The target is DNA gyrase subunit A from Nocardioides sp. 616, possibly just one domain of it. The site is mostly helical, mixing charged and hydrophobic side chains, and includes loop residues near the N-terminus.

Target sequence: MRDRDSEISASAQLQLARDELLVVEAVEAAASNAHGVLDVLLTSSDAESAVEALQEQFGLTQIQAHVVMDMQFRRVTQIERRKFRERCEALIERIRDIEAQTHRS

The binder is a nanobody, numbered sequentially along its chain, and starts as: EVQLVESGGGLVQTGGSLRLSCTASGSISQFYVLGWYRQVPGTQYELVAGILSYRFTRYEDSVKGRFTISRDNAKNTLYLQMNSLKPEDTGMYYCAGREFDETRLSWGQGTQVTVSS

Here is the predicted structure of the unmutated complex.
């Protein structure tokens, strides 16, 4: 399999990495505070109210609150939480690298 | 590894429409980021349209208002509706996505779109 990912334009790579980070960061944050997230959901009257409360109480964007509402419970296991933390770190560095390449020229 | 297969490309006149489909061999719900990319041979891949977390769409500026990305989980398929096509839209279109457990994008083999003047 060829590494087609490296043949994507820098602007597309940057947008992809930012979109991935938006999702992965929300999952990692929610999984790291799963009891808090569940408490919000259990005390909310409906999904719409839960989305609003997640934004307010966890500082999530509307997109991220929906990510959390739709995330799989398996993501809260110890191995999964570590994977998402590591992926967040990798995505942050990738964005910095792409931005450095773009700004340097 | 989940396989992605595109279809729906072809030759169309300026102003025409095409609908691309991308079907997954496994569950398309395994992808948290999905998108359509296009390439003219010898150039880099550009992101045309993306959908993240099953719900949120993004579009390249040149296709906004003309293209619509959507997904149908029951049919295990991602779509790209392309309207008001221009010769500049000519290229090989690829479906690609990232699964939660993978570090690289999964890519389809592509479908050719050719827009004649």
């Amino acid at each position: 399999m060829r590494d087609r990912d490296s043949e994507i334009s820098a602007s597309a790579q940057l947008q992809l990495a930012r979109d991935e980070l938006l999702v992965v960061e929300a999952v990692e944050a929610a999984a790291s505070n799963a009891h808090g997230v569940l408490d919000v959901l259990l005390t909310s009257s409906d999904a719409e109210s839960a989305v609003e409360a997640l934004q307010e109480q966890f500082g999530l964007t509307q997109i991220q609150a929906h990510v959390v509402m739709d995330m799989q419970f398996r993501r809260v296991t110890q191995i999964e939480r570590r994977k998402f933390r590591e992926r967040c770190e990798a995505l942050i560095e990738r964005i910095r690298d792409i931005e450095a390449q773009t700004h340097r020229s | 590894e989940v396989q992605l297969v595109e279809s729906g490309g072809g030759l169309v006149q300026t102003g025409g429409s095409l609908r691309l489909s991308c079907t997954a061999s496994g569950s398309i719900s395994q992808f948290y980021v999905l998108g359509w990319y296009r390439q003219v041979p010898g150039t880099q891949y550009e992101l045309v349209a993306g959908i993240l977390s099953y719900r949120f769409t993004r579009y390249e500026d040149s296709v906004k208002g003309r293209f619509t990305i959507s997904r149908d989980n029951a049919k295990n398929t991602l779509y790209l509706q392309m309207n008001s096509l221009k010769p500049e839209d000519t290229g090989m279109y690829y479906c690609a996505g990232r699964e939660f457990d993978e570090t690289r994008l999964s890519w389809g083999q592509g479908t050719q779109v050719t827009v004649s003047s």

Structures and changes in binding are all predictions, not measurements. Each variant mutates the incumbent, the best binder so far, and is compared with it.

## Variant 1

What follows from Val33 to Trp, Arg55 to Gly, Phe56 to Tyr and Asp101 to Tyr?

Result: The modelled interface deteriorates. Gly55 loses arginine's links to target His66 and Asp70, Tyr56 loses His66, and Trp33 loses Glu20. Tyr101 trades a salt bridge to target Arg75 for hydrogen bonds and packing, which apparently cannot compensate.

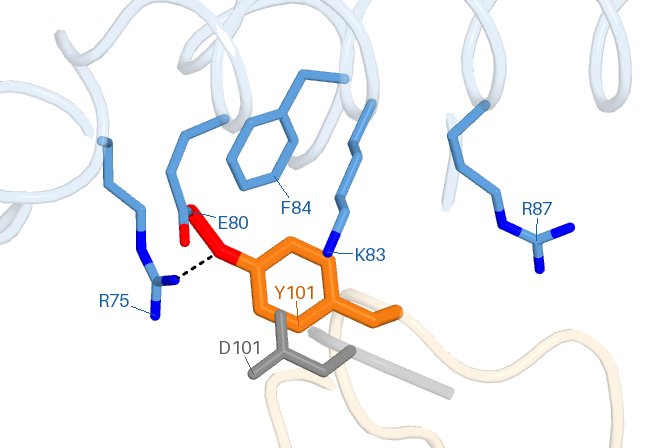
Asp101 to Tyr near Arg75, Glu80, Lys83 and Phe84, with the old side chain gray, the new one orange and target residues blue. These views use one predicted model apiece and draw its polar contacts as dashes; a bond that most other predictions lack is treated as absent in the text.

## Variant 2

How do Arg58 to Glu and Leu105 to Arg fare?

Result: The pair is predicted to be harmful. Glu58 replaces a salt bridge to target Asp19 with likely repulsion. Arg105 pairs with target Asp5 and Glu20 but loses the backbone hydrogen bond to Asp5.

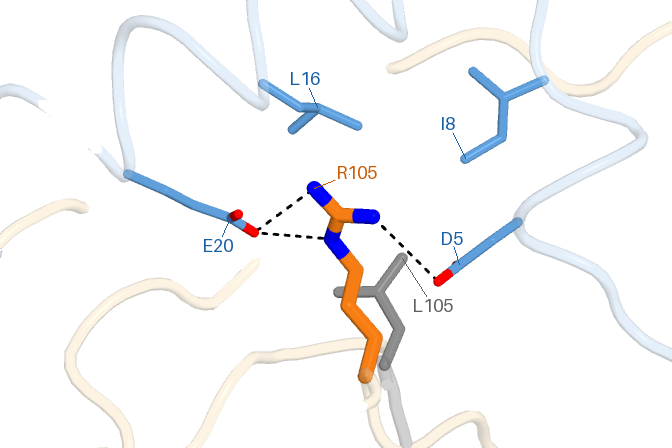
Leu105 to Arg near target Asp5, Leu16 and Glu20.

## Variant 3

Does Glu99 to Leu, in CDR3, matter?

Result: It is predicted to be harmless, with no clear gain. Either side chain only grazes target Arg87, so this position probably contributes little.

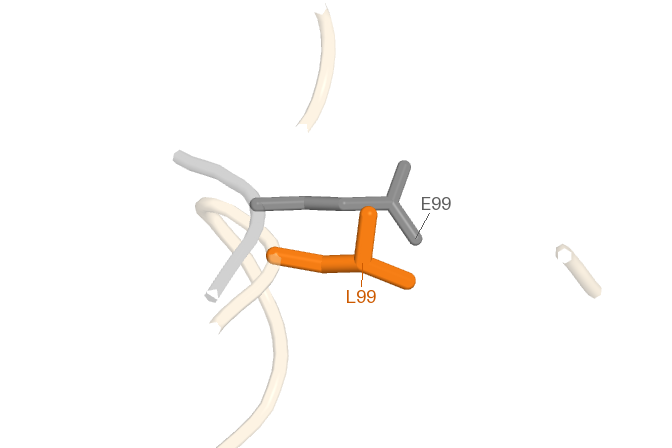
Glu99 to Leu, with no target residue close enough to draw.

## Variant 4

What about Arg98 to Tyr, also in CDR3?

Result: A weaker binder is expected. Tyrosine packs against target Leu16 and hydrogen-bonds to Glu20, but cannot keep arginine's salt bridge with that glutamate. This suggests that positive charge matters here.

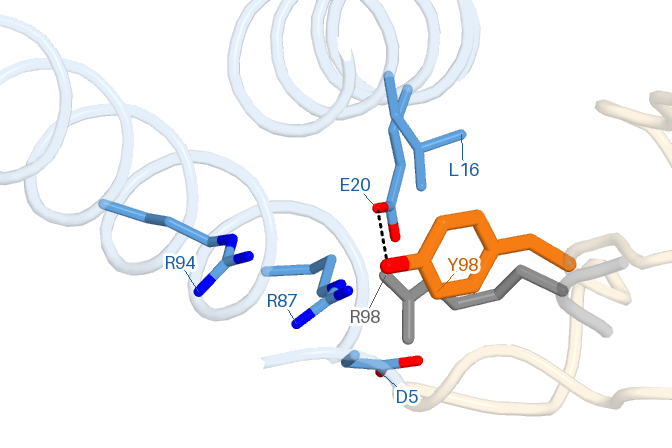
Arg98 to Tyr near target Leu16 and Glu20.

## Variant 5

What comes of Arg55 to Phe, Phe56 to Asp, Arg58 to Ile and Glu102 to Gln?

Result: Together they are predicted to be harmful. Phe55 covers target Ile63, His66 and Val67 but sacrifices arginine's polar bonds. Asp56 exchanges packing for a negative charge near target Asp19, whose salt bridge to position 58 disappears. Gln102 stays peripheral.

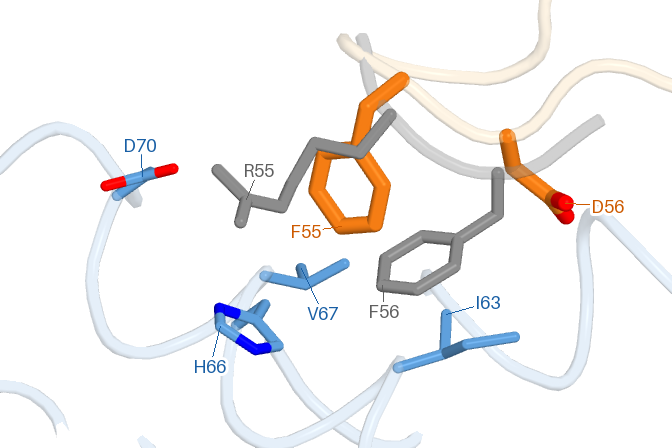
Arg55 to Phe and Phe56 to Asp near target Ile63, His66, Val67 and Asp70.

## Variant 6

What does Leu52 to Asn do in CDR2?

Result: The modelled interface deteriorates. Leucine rests against target Asp19 and Val23, whereas asparagine only brushes Val23, and the binder shifts position. A hydrophobic side chain probably helps seat this loop.

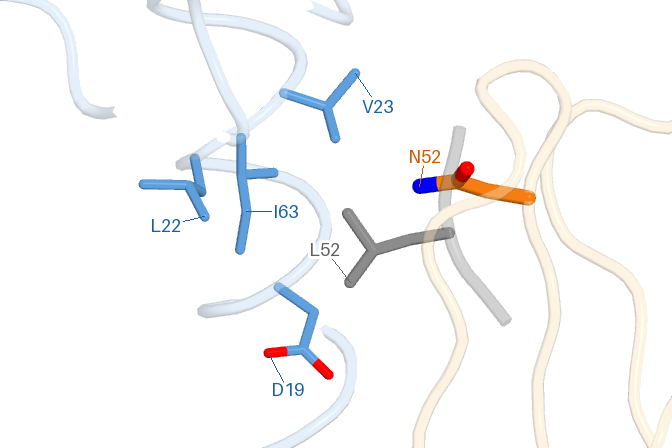
Leu52 to Asn near target Asp19, Leu22, Val23 and Ile63.

## Variant 7

How do Arg55 to Tyr, Phe56 to Ile, Arg98 to Tyr and Leu105 to Phe combine?

Result: This is expected to be a much weaker binder. Positions 55 and 56 disengage, and Tyr98 again lacks the bridge to target Glu20. Phe105 leaves target Asp5 and Leu16 for Glu20, while binder Tyr32 loses its hold on Glu20 and Val23.

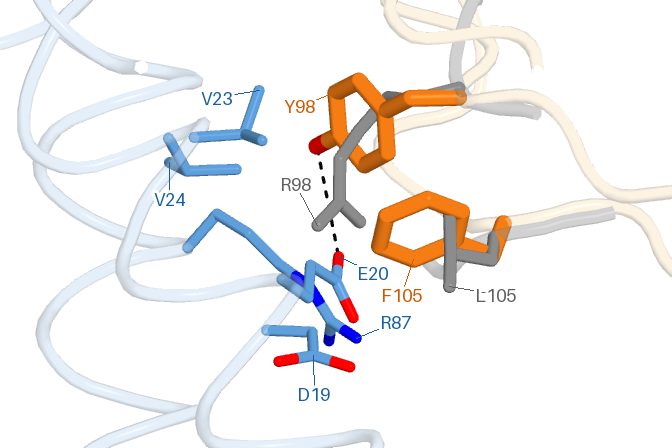
Arg98 to Tyr and Leu105 to Phe near target Glu20 and Val24, with the old binder laid onto the new pose.

## Variant 8

What happens with Phe56 to Leu alone?

Result: The modelled interface is essentially unchanged. Leucine retains target Ile63 while giving up His66, so the aromatic ring appears dispensable.

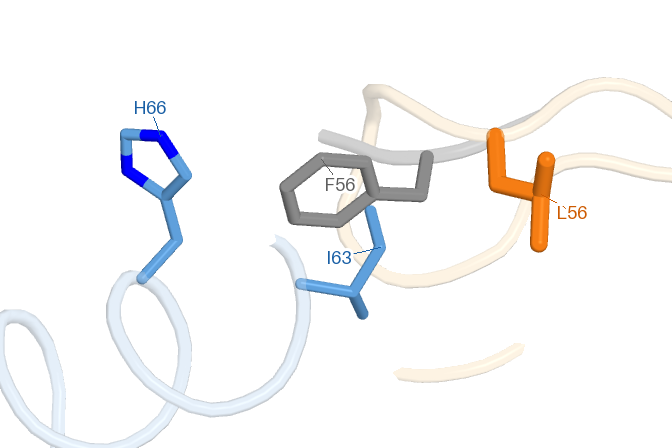
Phe56 to Leu near target Ile63 and His66.

## Variant 9

What is the effect of Ser53 to Val in CDR2?

Result: It is predicted to be helpful, and this variant becomes the incumbent. Both residues merely skim target Val67. Valine may suit that hydrophobic neighbour, but the contacts do not explain the gain.

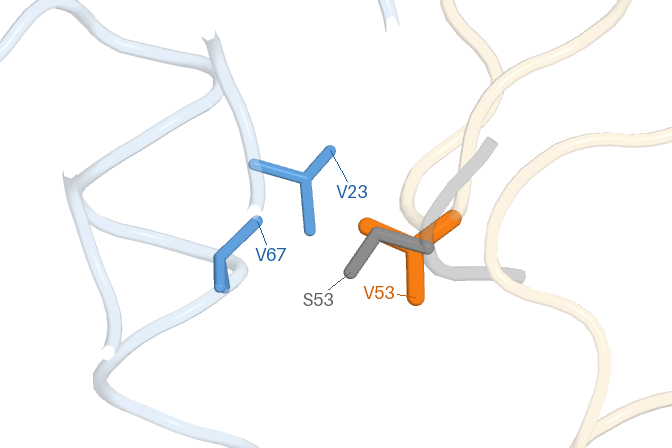
Ser53 to Val near target Val23 and Val67.

## Variant 10

What if Phe56 to Ser accompanies Leu105 to Ala?

Result: The modelled interface deteriorates sharply. Ser56 keeps target Ile63 but loses Gln62. Ala105 gives up packing on target Leu16 and Asp5, along with the backbone hydrogen bond to Asp5. New salt bridges elsewhere do not rescue it.

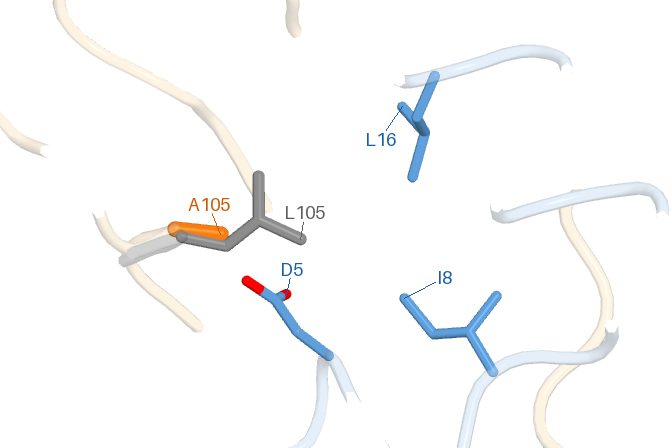
Leu105 to Ala near target Asp5, Ile8 and Leu16.

## Variant 11

Where do Arg58 to Thr, Phe100 to Trp, Asp101 to Gly and Arg104 to Ile lead?

Result: Weaker binding is expected. Trp100 adds contact with target Arg75, but Gly101 forfeits salt bridges to Arg75 and Lys83, and Thr58 the one to Asp19. Ile104 remains marginal. The lost charge pairs may outweigh the added packing.

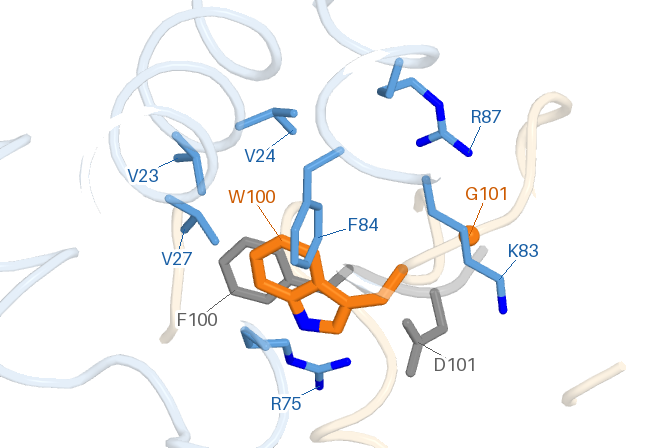
Phe100 to Trp and Asp101 to Gly near target Val23, Arg75, Lys83 and Phe84.

## Variant 12

How does Phe56 to Tyr fare alongside Phe100 to Leu?

Result: The modelled interface improves, giving a new incumbent. Tyr56 keeps target Ile63. Leu100 leaves target Val23 and Val27, but holds Phe84 and makes a backbone hydrogen bond to Arg87. Binder Asp101 gains a bridge to target Arg74, and binder Arg55 a hydrogen bond to His66. Neither mutation can be credited separately.

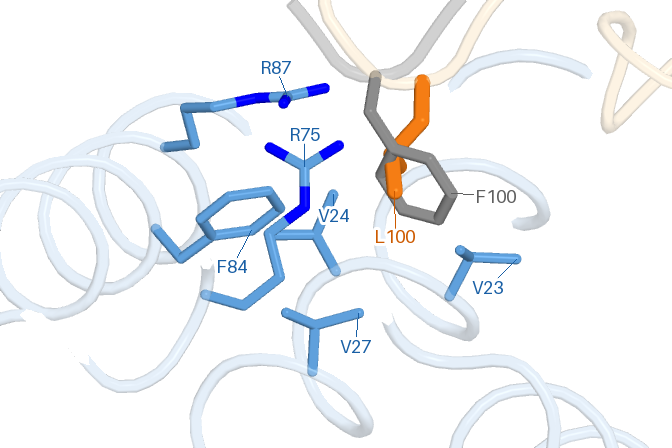
Phe100 to Leu near target Val23, Val27, Phe84 and Arg87.

## Variant 13

What do Leu52 to Met and Arg104 to Gln bring?

Result: They are predicted to be harmful. Met52 keeps target Asp19 but loses Ile63, and Gln104 swaps a salt bridge to target Asp3 for contact with Met1. Either loss could be responsible.

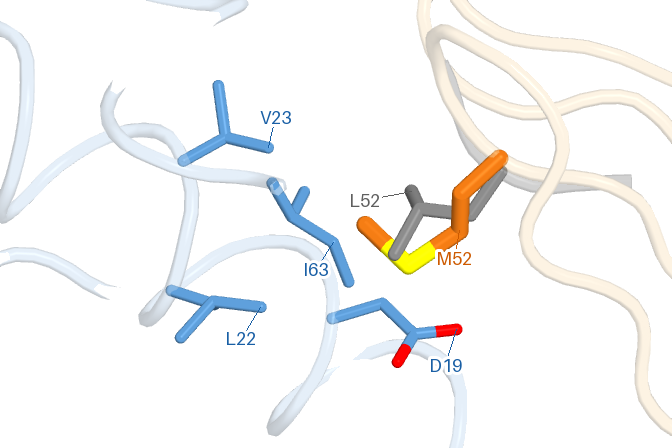
Leu52 to Met near target Asp19, Val23 and Ile63.

## Variant 14

What about Tyr32 to Leu, Val53 to Leu, Tyr54 to Trp and Tyr56 to Pro?

Result: The set is predicted to be neutral, so the incumbent stays. Leu32 and Pro56 largely withdraw from the target. Leu53 moves from target Val67 to Ile63, and Trp54 spreads across Gln62, Ile63 and His66. Gains and losses may cancel.

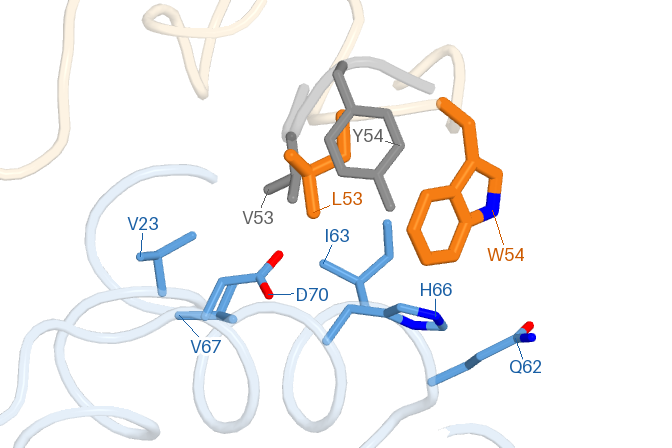
Val53 to Leu and Tyr54 to Trp near target Gln62, Ile63, His66 and Val67.

## Variant 15

What follows from Val33 to Ile, Tyr54 to Gly, Arg58 to Tyr and Arg98 to Lys?

Result: This is expected to be a stronger binder and becomes the incumbent. Ile33, in CDR1, extends from target Leu16 to Asp19 and Glu20. Lys98 preserves the Glu20 salt bridge, and Gly54 removes a ring that made little contact. Tyr58 keeps target Gln15 without bridging to Asp19, so that charge pair seems dispensable. Credit belongs to the group.

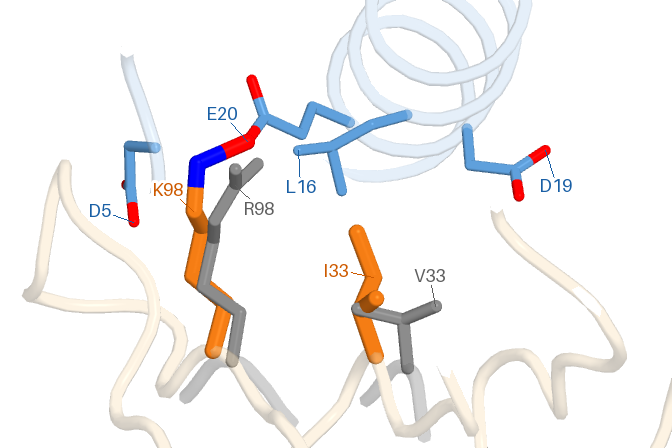
Val33 to Ile and Arg98 to Lys near target Leu16, Asp19 and Glu20.

## Variant 16

Do Glu102 to Lys and Leu105 to Asn change matters?

Result: They are predicted to be harmless but are not adopted. Position 102 still only grazes target Arg87. Asn105 loses target Leu16, yet keeps the backbone hydrogen bond to Asp5 and adds one from its side chain, plausibly compensating.

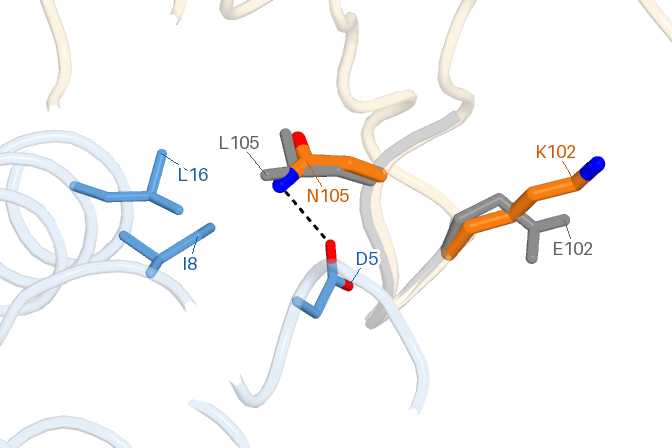
Leu105 to Asn and Glu102 to Lys, with target Asp5, Ile8 and Leu16.

## Variant 17

How do Tyr32 to Ile, Ile33 to Ser, Leu100 to Lys and Asp101 to Gln fare?

Result: A much weaker binder is expected. Ile32 preserves tyrosine's packing, but Ser33 scarcely reaches target Leu16. Lys100 disengages from target Arg75, Phe84 and Arg87, perhaps repelled by the arginines. Neutral Gln101 loses the bridges to target Arg74, Arg75 and Lys83.

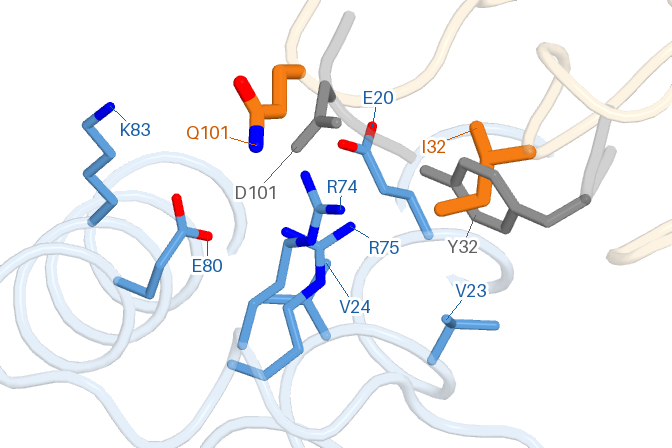
Tyr32 to Ile and Asp101 to Gln near target Glu20, Val23, Arg74, Arg75 and Lys83.

## What the predictions favor

Variant 15 is best overall, with a confidently modelled interface, and is expected to be a much stronger binder than the start. It carries Val33 to Ile, Ser53 to Val, Tyr54 to Gly, Phe56 to Tyr, Arg58 to Tyr, Arg98 to Lys and Phe100 to Leu.

Final sequence: EVQLVESGGGLVQTGGSLRLSCTASGSISQFYILGWYRQVPGTQYELVAGILVGRYTYYEDSVKGRFTISRDNAKNTLYLQMNSLKPEDTGMYYCAGKELDETRLSWGQGTQVTVSS

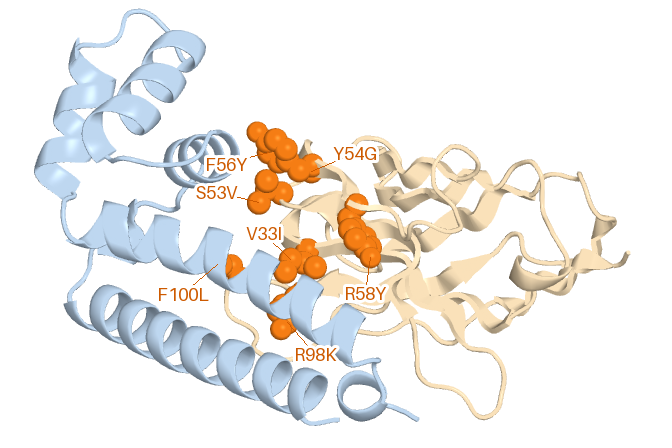
The final complex, target pale blue and binder pale orange, with side chains that differ from the start as orange spheres.

The predictions favor a positive side chain at binder position 98, facing target Glu20, and Asp101 facing target Arg74, Arg75 and Lys83, although Asp101 is never changed alone. They also favor moderately sized hydrophobic residues: Ile33 by target Leu16, Leu52 by Val23, Val53 near Val67 and Leu100 against Phe84.

Binder Arg55 at target His66 looks worth keeping, as does Leu or Asn at binder position 105, with its backbone bond to target Asp5. Framework residues including Tyr45 and Trp107 grip the target's N-terminal stretch, but go untested. Binder positions 54, 99 and 102 appear tolerant.

The clearest things to avoid in the binder are Tyr at 98 and Asn at 52. Evidence from combined mutations also argues against acids near target Asp19, lysine at 100, and very small side chains at 33 or 105.